# Designing a nanobody against PqqD

The target is coenzyme PQQ synthesis protein D (PqqD) from Lachnobacterium bovis: MFKKHKSSFNYVDYIPSHNPKYKWDKKEKDSNELVTIYIERKNLSDKFAQRFFKKPKVTNVDLDKFGSFVWLKVDGKKTIYEIGKEIKKEYGESVEPLYERLATFIEILRKNQFVKLEKSIKN

The starting nanobody, numbered sequentially along its chain: QVQLQESGGGLVQAGGSLRLSCAASGRTSRLKAVGWFRQAPGKEREFVTAIISFAGITNYADSVKGRFTISRDNAKNTAYLQMNSLKPEDTAVYYCAGNDKNKIPDFFEKAYWGQGTQVTVSS

The two are predicted to dock like this:
Amino acid sequence: MFKKHKSSFNYVDYIPSHNPKYKWDKKEKDSNELVTIYIERKNLSDKFAQRFFKKPKVTNVDLDKFGSFVWLKVDGKKTIYEIGKEIKKEYGESVEPLYERLATFIEILRKNQFVKLEKSIKN
Amino acid sequence: QVQLQESGGGLVQAGGSLRLSCAASGRTSRLKAVGWFRQAPGKEREFVTAIISFAGITNYADSVKGRFTISRDNAKNTAYLQMNSLKPEDTAVYYCAGNDKNKIPDFFEKAYWGQGTQVTVSS
């Protein structure tokens, strides 16, 4: 029997959700909704660094058109695969290679703790 | 093992525009993020803007948001800083910095640095 396939999830089967630690908003610009994520360094190590260096480290992160579209589709319910289908429906062939771009972007968001990934329930 | 070369600095009247370039050479595939810092006389080097390699994730200091735009030309391994509506307070040496991590940078502590280009904005 084949235990490795049972225990392995394809990356696109994960369900991303926004990390509530990071506030964000969207604004319309040139007929596009563009997302900004706000980073405030209030954890213990950030407060220590701010005190010693006396420099505020509040940082805004702006997403481009593609990243903003993806961010707005992340809802804690859809898998990465399902998000990809919505992107392809909106952008068609102009977004290829779609799943390579999407997976890379989501992984960047995960590494920066902007999103969390959860396994989908499947039998 | 990545080398960065800035160009495009100079003298400009208040309200004017300049475009800085940062050409990368060497192992440019390791260059995941590119940003700009600046240092005015007698002040510490401060963050201006950065772009993370894939999907155009950008970050701007509040003092330049809306006036400055970072972009990349992947074919030329070159990042650009378009500076509009320049003010005397923008006078500084501008440094290009690069990082080999896909993280949203609030520090470029282990960055590759260029040698800098002078921007002077007269009133």

All structures here are computed, and every effect on binding is estimated from those models rather than measured.

## A55V

Does a larger, branched side chain help at binder A55 in CDR2? The starting design, our first parent, has no reliably predicted pose, so the alanine's contacts are unknown. A55V is disfavored by the calculation. The mutant is also unplaced, leaving no structural explanation.

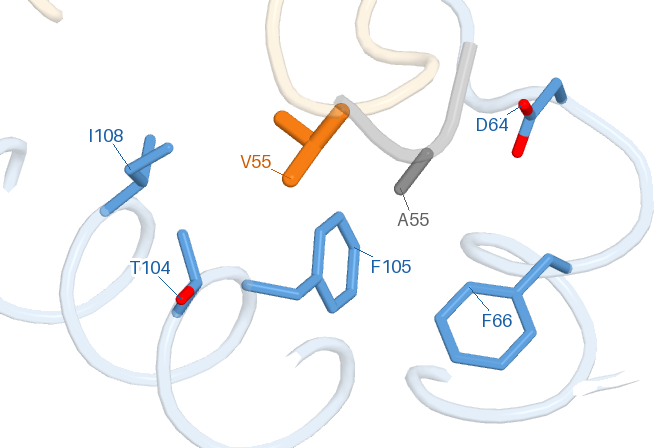
A55V, with the old side chain in gray, the new one in orange, and target residues including D64, F105 and I108 in blue. In every panel, a dashed line is a polar contact in that particular model; the text follows the consensus of the predictions, so the two can differ.

## N102L/K103N

What if the binder's CDR3, whose partners are unknown, trades an amide for leucine and a lysine for asparagine? The pair is expected to reduce affinity. The greasier, less positive loop yields no dependable pose, and the parent stays.

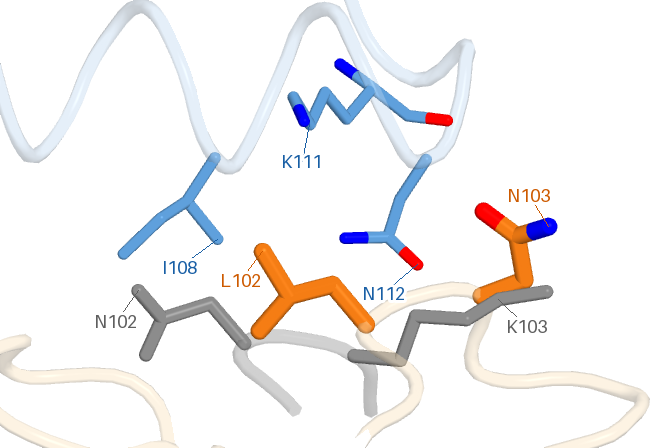
N102L/K103N with target I108, K111 and N112.

## I57L/N102R

How does the binder respond when I57 in CDR2 changes its branching and N102 in CDR3 gains a positive charge? The calculation disfavors this mutant. Neither position has trustworthy contacts before or after, so the cause is open.

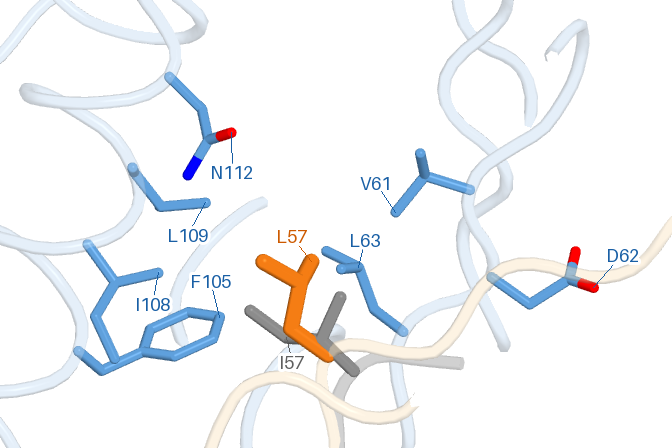
I57L with target residues including V61, L63 and F105.

## I104M/F107I

Do flexible methionine and aliphatic isoleucine suit CDR3 better than the still unplaced I104 and aromatic F107? Reduced affinity is expected. Both positions remain hydrophobic, and their new shapes do not settle how the binder docks.

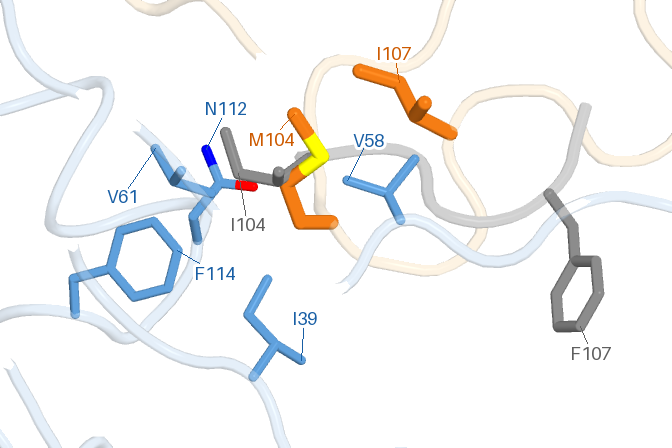
I104M/F107I, with the old binder overlaid on the new pose, and target residues including I39, V61 and F114.

## G56D/T58D/N59P

What do two acids and a proline do in a stretch of CDR2 with no established partners? Together they are disfavored by the calculation. Proline removes a backbone hydrogen-bond donor and the aspartates add charge, but with the pose uncertain, neither effect can be blamed.

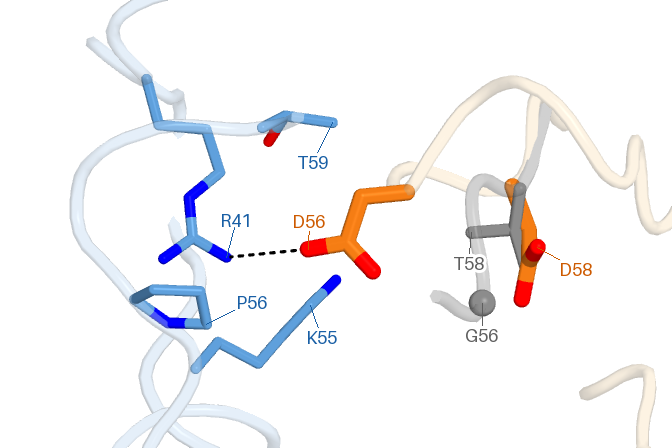
G56D and T58D, with the old binder overlaid on the new pose, and target R41, K55, P56 and T59.

## N59Y

Is a large aromatic ring useful in place of N59, a CDR2 amide with undetermined contacts? The substitution is expected to reduce affinity. The docking remains too doubtful to say why.

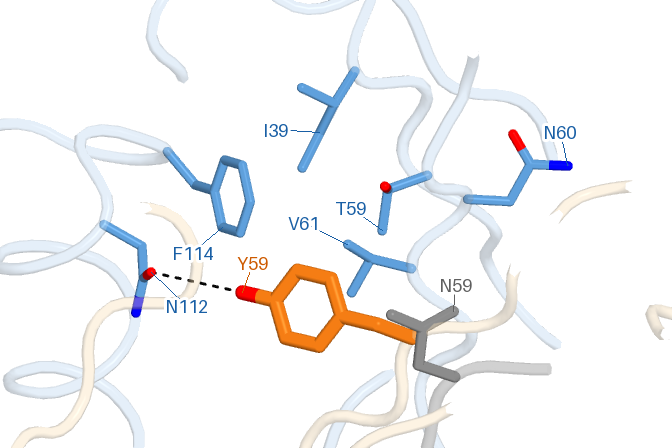
N59Y with target residues including T59, N60 and V61.

## K103G

What happens when binder K103, with no known partner, loses its side chain altogether? The calculation disfavors K103G. Glycine removes a charge and can loosen CDR3, but no credible pose links either change to the result.

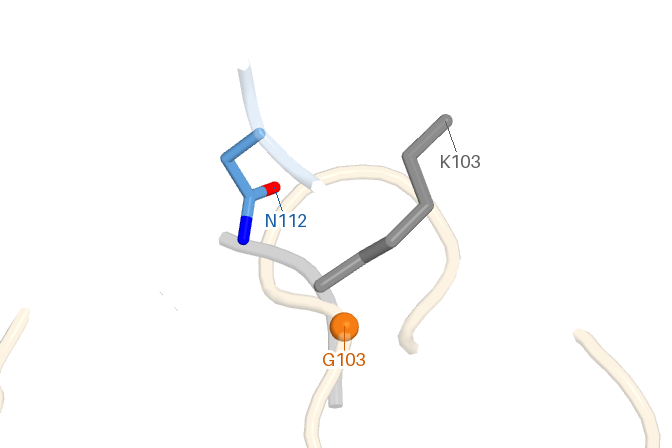
K103G with target N112.

## F54N/K103R

How does the still unplaced binder fare with a small amide replacing F54 in CDR2, and arginine preserving the charge of K103 in CDR3? Affinity is expected to fall. Again there are no reliable contacts to interpret, and the starting design remains the parent.

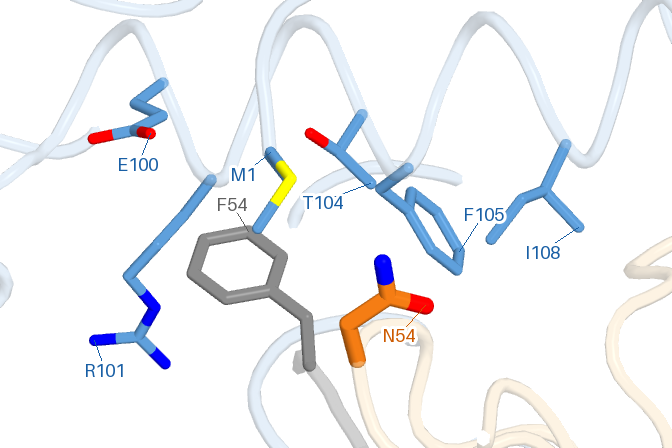
F54N with target residues including R101, T104 and I108.

## G56N/N99S/F108E

What follows when G56 in CDR2 gains an amide, while in CDR3 N99 shrinks to serine and F108 becomes an acid? None of the old residues has assignable contacts. This mutant is strongly favored by the calculation and becomes the parent.

The binder now takes a defined pose, with its N56 resting against target D64 and hydrogen bonding to it. An amide is a natural donor to a carboxylate, so this may help anchor CDR2. Binder S99 and E108 make no lasting target contact, but they could alter the shape of CDR3, and the credit belongs to the three substitutions together.

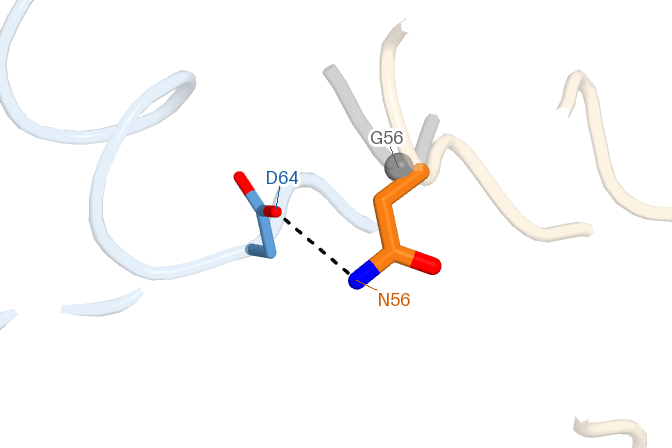
G56N with target D64.

## A55G/N102D

Binder A55 lies against target F105, while binder N102 touches target I108 and has a backbone hydrogen bond to target N112. What comes of removing the alanine's methyl and making the asparagine an acid? The pair is expected to reduce affinity and is dropped.

Binder D102 keeps the old contacts and adds a salt bridge to target K111. In CDR2, G55 only grazes target D64, while N56 picks up target F105 and a backbone hydrogen bond with D64. Binder F54, however, loses its packing against target R101, T104 and I108. That loss along the helix may outweigh the new polar bonds.

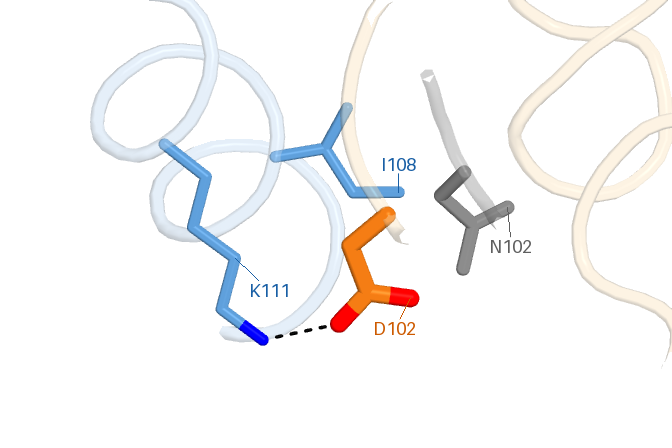
N102D with target I108 and K111.

## T58N/F107G

In CDR2, T58 pairs its backbone with that of target D62, whereas F107 in CDR3 has no consistent target contact. What do asparagine and glycine do in their places? The calculation strongly disfavors the mutant, and the parent is kept.

The defined pose is lost. Threonine suits an extended strand better than asparagine does, and replacing a bulky ring with glycine may destabilize CDR3. Either or both could be responsible.

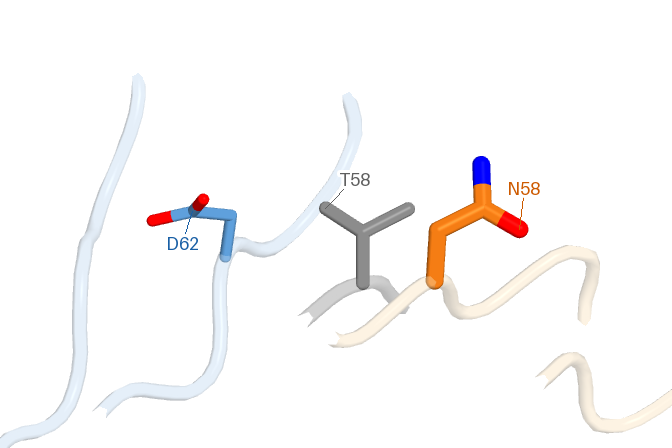
T58N with target D62.

## P105G

Binder P105 restricts the CDR3 backbone without steadily touching the target. How does flexible glycine compare? P105G is expected to enhance affinity and is carried forward.

G105 merely brushes target V58, which seems too little to explain the gain. More plausibly, removing the proline ring lets the loop fit the target with less strain.

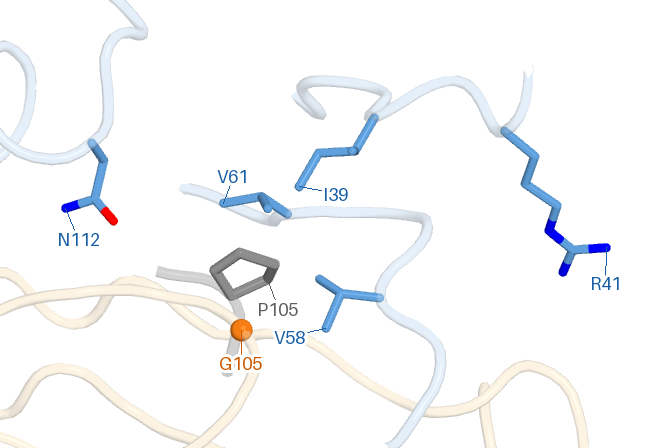
P105G with target residues including I39, V58 and V61.

## R30S/K103T

R30 in CDR1 has no persistent partner, and K103 in CDR3 just reaches target K111 and N112. What if both become small, neutral hydroxyl residues? This mutant is disfavored by the calculation and set aside.

Binder T103 retains a faint contact with target N112, and framework K65 gains one with target N60. These small shifts do not account for the result.

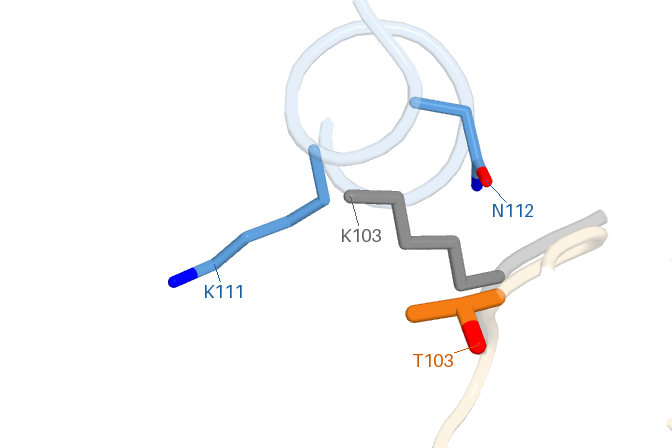
K103T with target K111 and N112.

## T58K/K110M

Binder T58 still shares a backbone hydrogen bond with target D62, and K110 in CDR3 has no stable target contact. What is the effect of lysine at the first site and methionine at the second? The pair is expected to enhance affinity greatly, making this mutant the parent.

Binder K58 preserves the backbone bond, and M110 finds no steady partner. The new contacts arise elsewhere: framework E44 and F47 settle against target F52 and T59, respectively, and binder N59 hydrogen bonds to target T59. The binder may be sitting more snugly along the target strand. A positive charge could also suit the region around target D62 and D64, although K58 forms no modelled salt bridge and neither substitution is tested alone.

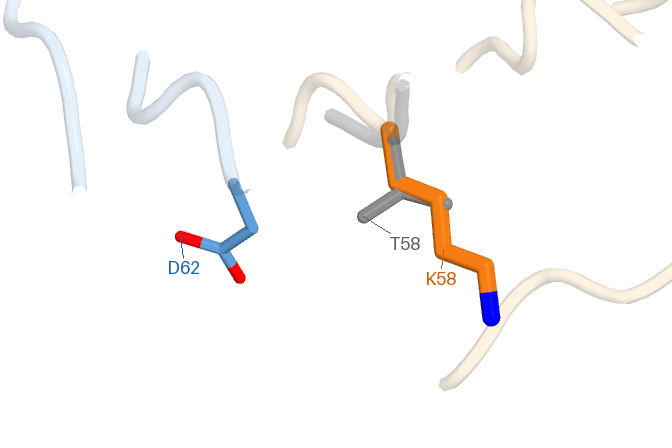
T58K with target D62.

## F107L

In the current parent, F107 of CDR3 rests against target F53. What changes with leucine, which is hydrophobic but has no ring? Predicted affinity is essentially unchanged, and the parent keeps F107.

L107 has no lasting contact with the target, suggesting that the contact between the two rings contributes little.

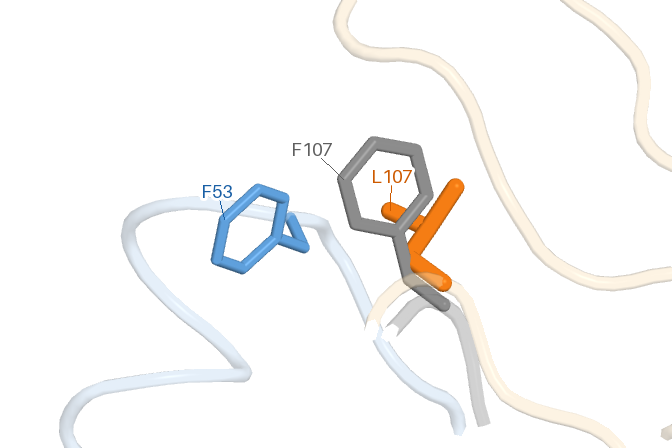
F107L with target F53.

## F54Y/K103T

Binder F54 lies across target R101, T104 and I108, and binder K103 now leans on target K111. What results from adding a hydroxyl to the ring and replacing the lysine with threonine? The calculation favors this mutant, and both substitutions are kept.

Y54 stays against target T104 and I108 but leaves R101, while T103 lightly touches target N112. Binder E44 loses target F52, binder A55 loses target I108, and binder I104 loses a backbone hydrogen bond to target N112, so contacts alone do not explain the gain. Tyrosine may suit a partly exposed site, and removing a lysine beside target K111 may ease repulsion. Yet K103T is disfavored alongside R30S, as is K103G in the starting design, so removing that charge is no general remedy.

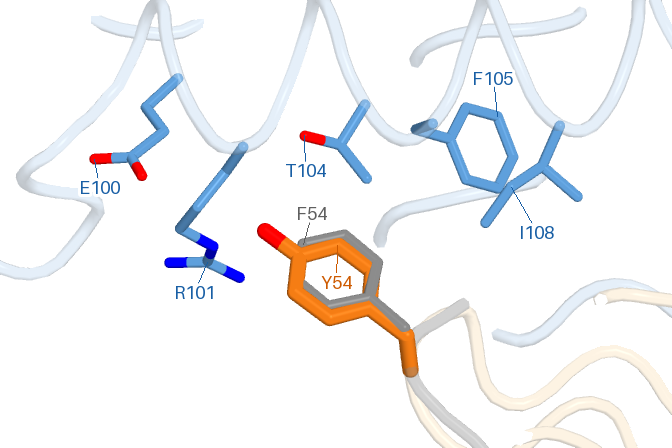
F54Y with target residues including R101, T104 and I108.

## The resulting design

The best design overall carries F54Y/G56N/T58K/N99S/K103T/P105G/F108E/K110M. It is strongly favored over the start, and its interface is predicted with confidence.

Its sequence: QVQLQESGGGLVQAGGSLRLSCAASGRTSRLKAVGWFRQAPGKEREFVTAIISYANIKNYADSVKGRFTISRDNAKNTAYLQMNSLKPEDTAVYYCAGSDKNTIGDFEEMAYWGQGTQVTVSS

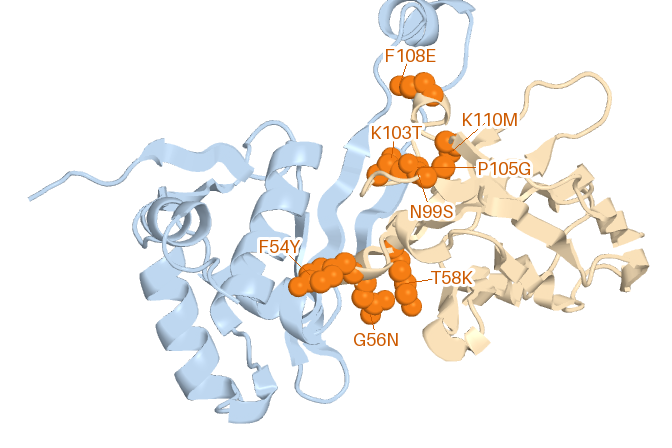
The final complex, with the target in pale blue, the binder in pale orange, and side chains that differ from the start as orange spheres.

## What PqqD wants from a binder

The predictions favor a binder that pairs with the target strand from V58 to D62. Binder K58, Y60 and D62 make backbone hydrogen bonds with target D62, N60 and V58, respectively, so residues compatible with an extended backbone should suit this stretch. Side chains reinforce it: aromatic F47 and polar N59 of the binder meet target T59, and binder K65 forms a salt bridge with target D62. Just beyond the strand, binder N56 supplies an amide for target D64.

The models also favor hydrophobic cover for the target helix. Binder I52 and aromatic Y54 lie on target I108, small A55 on target F105, and I57 on target L63 and F105. From CDR3, N102 meets target I108 and N112, and hydrophobic I104 meets target F114. Glycine is preferred to proline at binder position 105, the only gain traced to a single substitution.

The calculations argue against giving up CDR2 packing on the helix for a salt bridge, and against combining asparagine at binder position 58 with glycine at 107. Every mutant that replaces binder A55, N59 or N102 is disfavored, though most carry other substitutions or lack a reliable pose, so keeping those residues is a tentative preference.